User: A tryptophan sits on a strand in the binding site of this target, an ABM domain-containing protein. How does my minibinder meet it?

Target: MAETLEITTLRPAAGRTAKDFVEANADINAYLQRQPGFLWRRIVGTNDGRIIDIVAYDSLPHARAGAAGITGEMADSPVHATIDHDSVDWQITTALQYRM

Starting binder: SDAAERSRIEYLASMLRPQVAEEADDPEARELLREVERFERKARSGSGGVADLRRQLRRLQKRYGKIVRRAAAEADDDDDDDDDD

The predicted pose of the binder on its target:
């Protein structure tokens, strides 16, 4: 099955850390577990201090619905305050190759 | 503070816009996109109180949520061949 990946690259807000971002995600993790088509999530850090947040869904429509709720239904999440808003790059992608 | 909340409202609107733009084939989403762009300009201009801006953003987000949930439900039905026996 080809996964649809929502990929968000960001930096923590001034005075915050990647750990703050991860800790503030408890409600987002629960939200994602409820979303149709949610498969898995990985939050990783780069050597230059960016965070890459990858959420996998089983289809594009499910990914779009899931992403909409992170900033809509979950608009009050503490995670948003941990993000440098001007640093955010968001995209939805599809797999061009899948290998196990 | 009002300034921090306004910044958060502007951020959430800036995330909503590209998502709505991905639904360009839906006429309701095209209309919504124009409204989101207008809202972003209003929020950046300093117009309106924070409470009013928050209510407006929530309405835009709810409209978008309905569009994408409906599209996801329709895609599931089509993929599952829901005309069964």
């Amino acid at each position: 099955m080809a996964e649809t990946l929502e990929i968000t690259t960001l930096r923590p807000a001034a005075g915050r850390t990647a750990k703050d971002f991860v800790e503030a995600n408890a409600d987002i993790n629960a939200y994602l577990q409820r979303q149709p088509g949610f498969l898995w999530r990985r939050i990783v850090g780069t050597n230059d201090g960016r965070i890459i947040d990858i959420v996998a869904y089983d289809s594009l429509p499910h990914a779009r619905a899931g992403a909409a709720g992170i900033t809509g239904e979950m608009a009050d999440s503490p995670v948003h305050a941990t993000i440098d808003h001007d640093s955010v790059d968001w995209q939805i992608t599809t797999a061009l190759q899948y290998r196990m | 503070s009002d300034a921090a909340e306004r910044s958060r409202i502007e951020y959430l609107a800036s995330m909503l816009r590209p998502q709505v733009a991905e639904e360009a084939d839906d006429p309701e989403a095209r209309e919504l996109l124009r409204e989101v762009e207008r809202f972003e300009r209003k929020a950046r201009s300093g117009s309106g109180g924070v409470a009013d801006l928050r209510r407006q953003l929530r309405r835009l987000q709810k409209r978008y949520g309905k569009i994408v949930r409906r599209a996801a439900a329709e895609a599931d039905d089509d993929d599952d061949d829901d005309d069964d026996d």

Advisor: Everything said here about structure and binding comes from computed predictions, not measurements. That tryptophan is the target's W90, met by binder helix 1, which also reaches H80 and H85. Binder helix 3 follows the target's helical stretch from P61 to G72.

User: What does E23→I do?

Advisor: In helix 1, E23 lies against the target's R64 and forms a salt bridge with it. Predicted binding is stronger with the replacement, so this becomes the working design. I23 still touches R64, although binder E22 loses a backbone hydrogen bond to it. The arginine's hydrocarbon stem may suit a nonpolar neighbor.

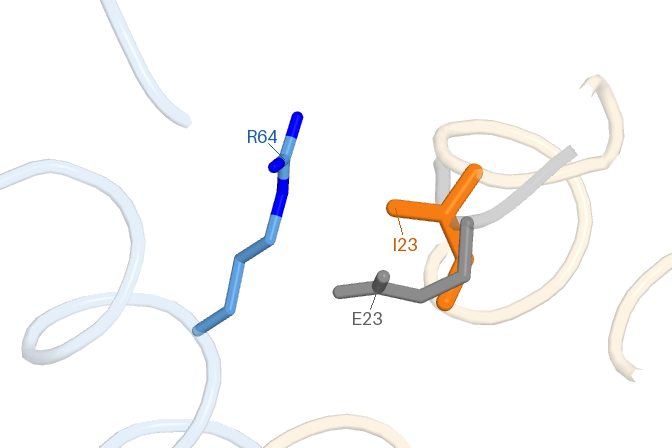
E23→I beside target R64, with the old side chain gray, the new one orange and target residues blue. Each close-up shows one of several predicted models, with close polar atoms joined by dashes; the description keeps to bonds found in a majority of the models.

User: And A75→M?

Advisor: The binder's A75, in helix 3, touches target P61. Predicted binding is about the same, and alanine stays. Methionine also reaches target S59 and H62, apparently to little benefit.

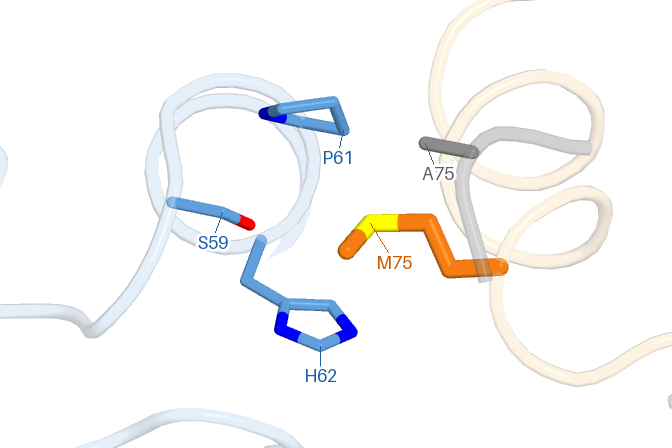
A75→M with target S59, P61 and H62.

User: What about V68→T?

Advisor: V68 in helix 3 rests against target R64 and A65. This design shows no real change in predicted binding and is set aside. Threonine keeps both contacts, probably because its branched shape resembles valine's.

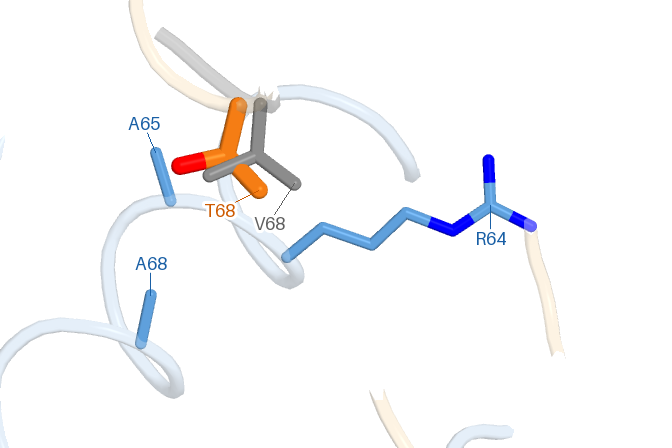
V68→T with target R64, A65 and A68.

User: How does A72→T fare?

Advisor: A72, a turn further along, touches target P61. Predicted binding weakens. Threonine hydrogen-bonds to the P61 backbone, and binder E22 gains contact with target W90, but the bulkier side chain may fit this spot less comfortably.

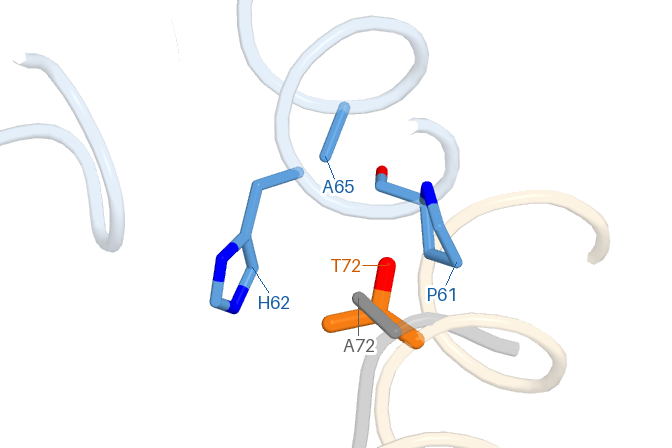
A72→T with target P61, H62 and A65.

User: What happens with Q19→F?

Advisor: In the working design, Q19 of helix 1 lies against target W90. The replacement makes predicted binding far weaker. Phenylalanine touches target A67 and W90, while target T71 loses binder M15 and gains side-chain contact with binder Q61. The ring may be disturbing the surrounding fit.

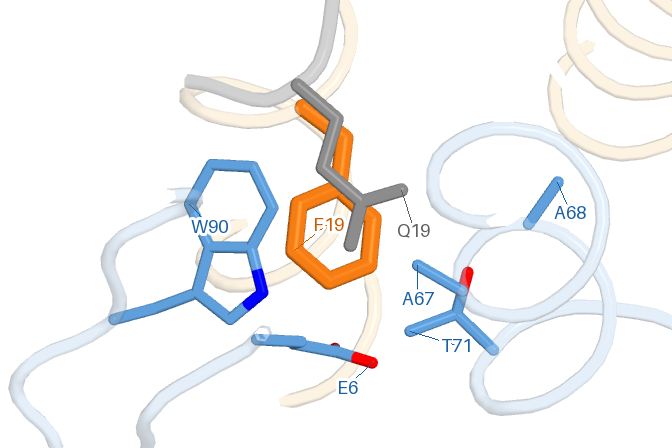
Q19→F with target A67, A68, T71 and W90.

User: And R8→L?

Advisor: R8, early in helix 1, forms a salt bridge with target D76 and a hydrogen bond to the backbone of target A75. Predicted binding strengthens, and L8 joins I23 in the working design. Leucine trades those links for contact with target H80, while binder E22 meets target W90. Exposed polar links compete with water, so covering a ring may be worth more.

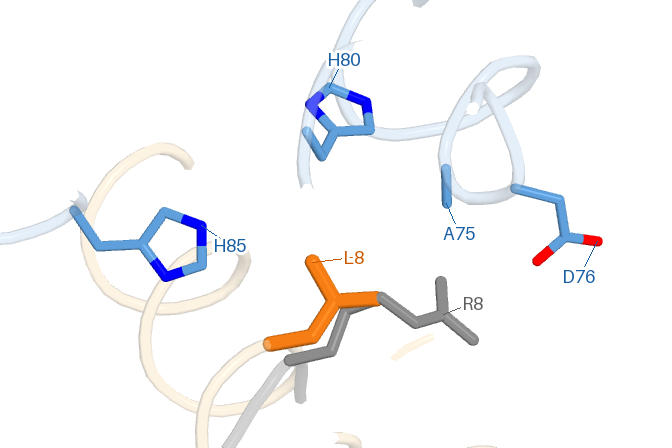
R8→L with target A75, D76, H80 and H85.

User: What does A51→P do?

Advisor: A51 in helix 3 makes no lasting contact with the target. Predicted binding holds level, so the working design keeps alanine. Proline makes none either, which may explain the indifference.

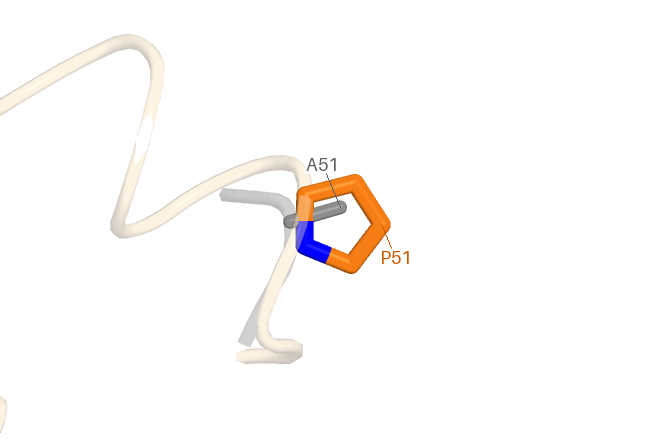
A51→P, with no target residue near enough to draw.

User: How about Q19→I?

Advisor: This replaces the glutamine lying against target W90. Far weaker predicted binding follows. The binder cannot be placed reliably, so there are no new contacts to interpret. Isoleucine may lack the reach or polar tip needed here.

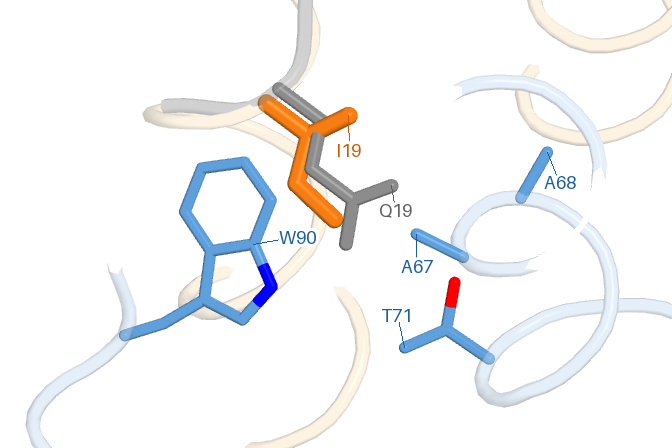
Q19→I with target A67, A68, T71 and W90.

User: And L12→F?

Advisor: L12 in helix 1 nestles among target T71, A75 and H80. Little changes in predicted binding, and leucine stays. Phenylalanine keeps those partners, but binder L8 loses target H80 and binder Q61 loses target G72. The ring seems to be accommodated without net gain.

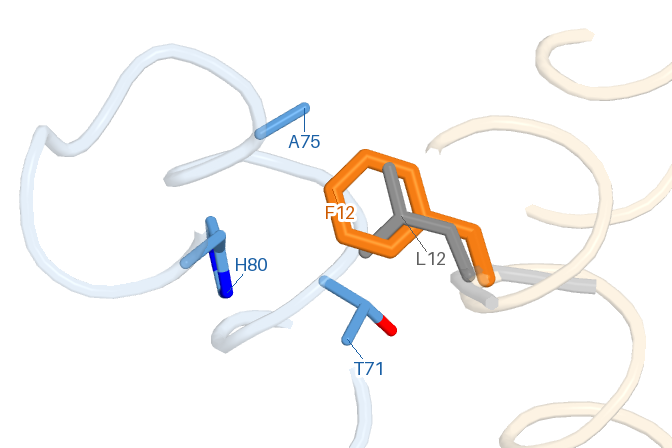
L12→F with target T71, A75 and H80.

User: What about Q19→N?

Advisor: This shortens the side chain touching target W90 by one carbon, keeping its amide. Binding is predicted to be far weaker. Asparagine still touches W90, though binder E22 no longer does. An amide alone appears insufficient without glutamine's length.

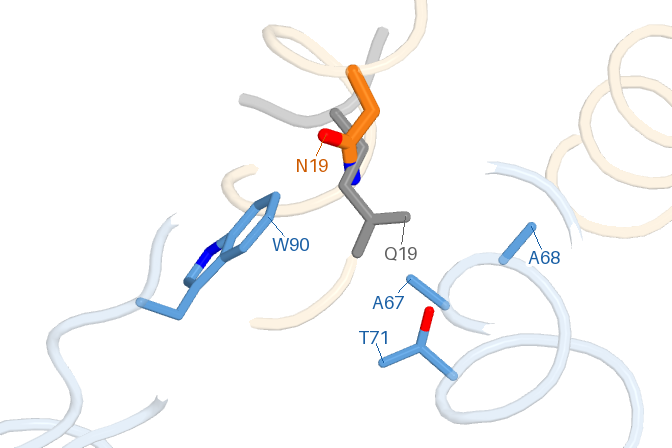
Q19→N with target A67, A68, T71 and W90.

User: How does Q61→S fare?

Advisor: Q61 in helix 3 hydrogen-bonds to the backbone of target T71 and touches G72. Predicted binding is essentially unchanged, and the replacement is not kept. Serine only grazes those residues, suggesting that the hydrogen bond contributes little.

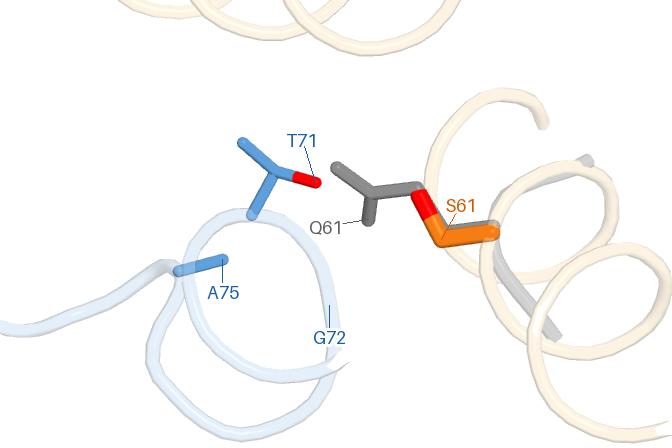
Q61→S with target T71, G72 and A75.

User: What happens with Y11→M?

Advisor: Y11 in helix 1 leans on target H85 and V88. This design has far weaker predicted binding. Methionine retains only H85, binder L8 and L12 both lose target H80, and L12 also loses target A75. The tyrosine ring may support this whole patch.

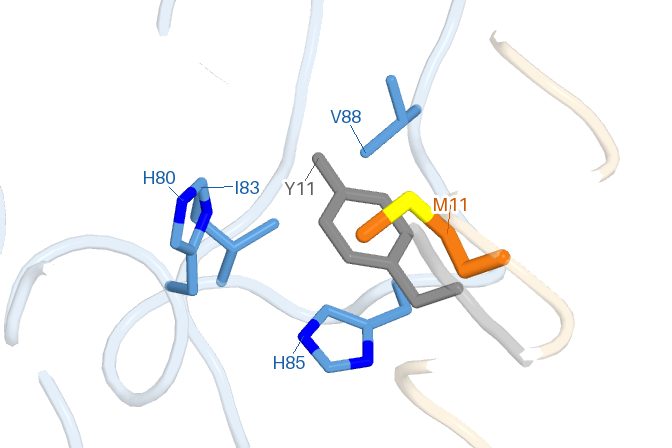
Y11→M with target H80, I83, H85 and V88.

User: And Y11→H?

Advisor: A smaller ring replaces the tyrosine against target H85 and V88. Predicted binding comes out weaker. Histidine touches target H80, I83 and H85 but not V88. Binder M15 loses target W90, while binder R54 gains a salt bridge to target D76. This ring apparently cannot reproduce tyrosine's fit.

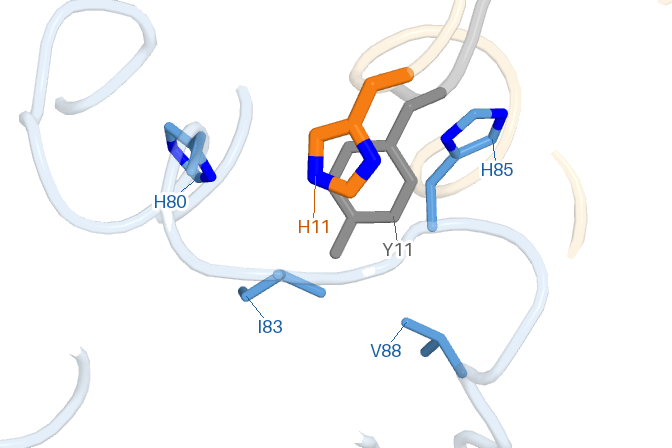
Y11→H with target H80, I83, H85 and V88.

User: What does Y64→H do?

Advisor: Y64 in helix 3 covers target A68. Stronger predicted binding brings H64 into the working design. Histidine keeps that contact, binder Q19 gains a hydrogen bond to the A68 backbone, and binder Y11 reaches target H80, though E22 leaves target W90. The smaller ring may let helix 1 settle more favorably.

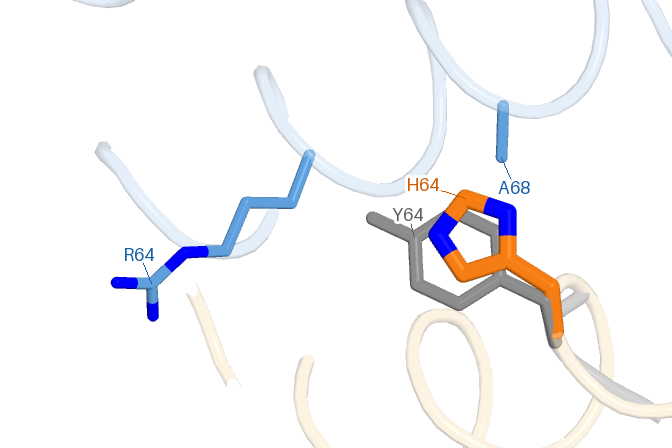
Y64→H with target R64 and A68.

User: How about Y11→E?

Advisor: Y11 now touches target H80, H85 and V88. With glutamate, predicted binding is weaker. It touches and hydrogen-bonds to H85 alone. Binder L12 loses target A75, and M15 loses target V88 and W90, although E22 regains W90. The hydrogen bond probably cannot make up for the ring's broad surface.

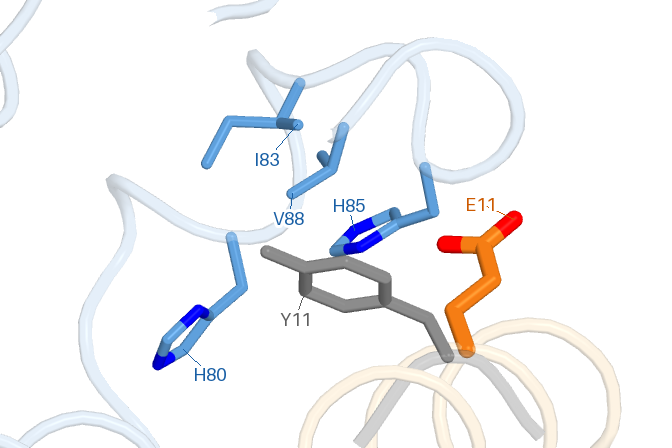
Y11→E with target H80, I83, H85 and V88.

User: And V68→A?

Advisor: This trims the valine resting against target R64 and A65. The result is weaker predicted binding. Alanine reaches only A65, while binder E22 regains target W90. Since threonine is tolerated here, filling the space seems to matter more than being strictly nonpolar.

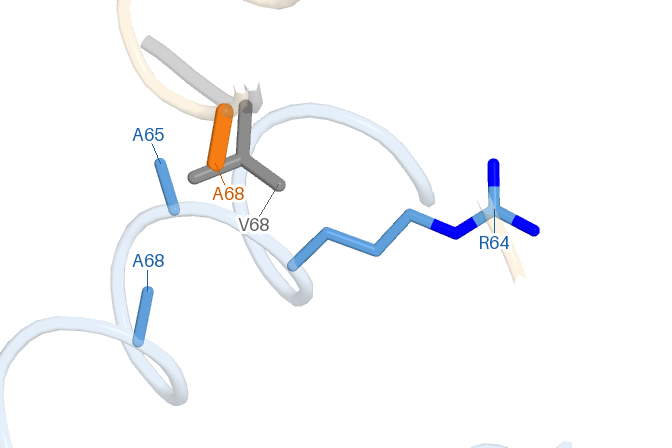
V68→A with target R64, A65 and A68.

User: Which design is best overall, and what does this target want?

Advisor: The best carries R8→L + E23→I + Y64→H. Its predicted binding is far stronger than the starting binder's, and its interface is modelled with confidence.

Final binder: SDAAERSLIEYLASMLRPQVAEIADDPEARELLREVERFERKARSGSGGVADLRRQLRRLQKRHGKIVRRAAAEADDDDDDDDDD

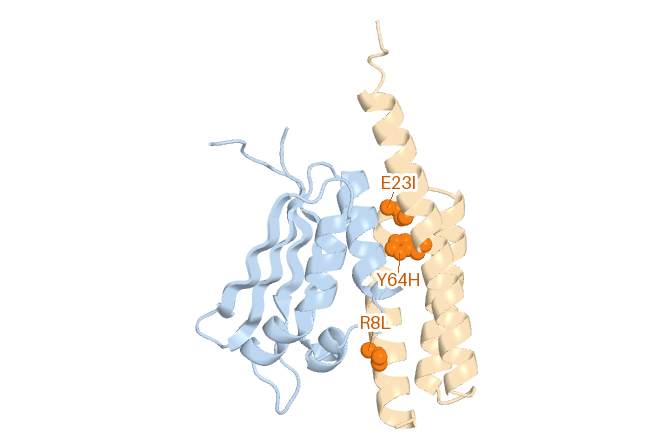
The final complex, target pale blue and binder pale orange, with the side chains from R8→L + E23→I + Y64→H as orange spheres.

On binder helix 1, the predictions favor tyrosine at 11 against target H80, H85 and V88, and glutamine at 19, touching target W90 and hydrogen-bonding to the A68 backbone. Every alternative tried at either position weakens predicted binding. Binder L12, M15 and P18 supply nonpolar contacts around them, though the latter two are untested. Leucine at 8 and isoleucine at 23 are preferred to the original charged residues, even though L8 has no steady target contact in the final model.

On helix 3, the predictions favor histidine at 64 over target A68, a valine-sized side chain at 68 against target R64 and A65, and a small alanine at 72 beside target P61. They argue against shrinking 68, putting threonine at 72, or giving up a close fit just to add a hydrogen bond.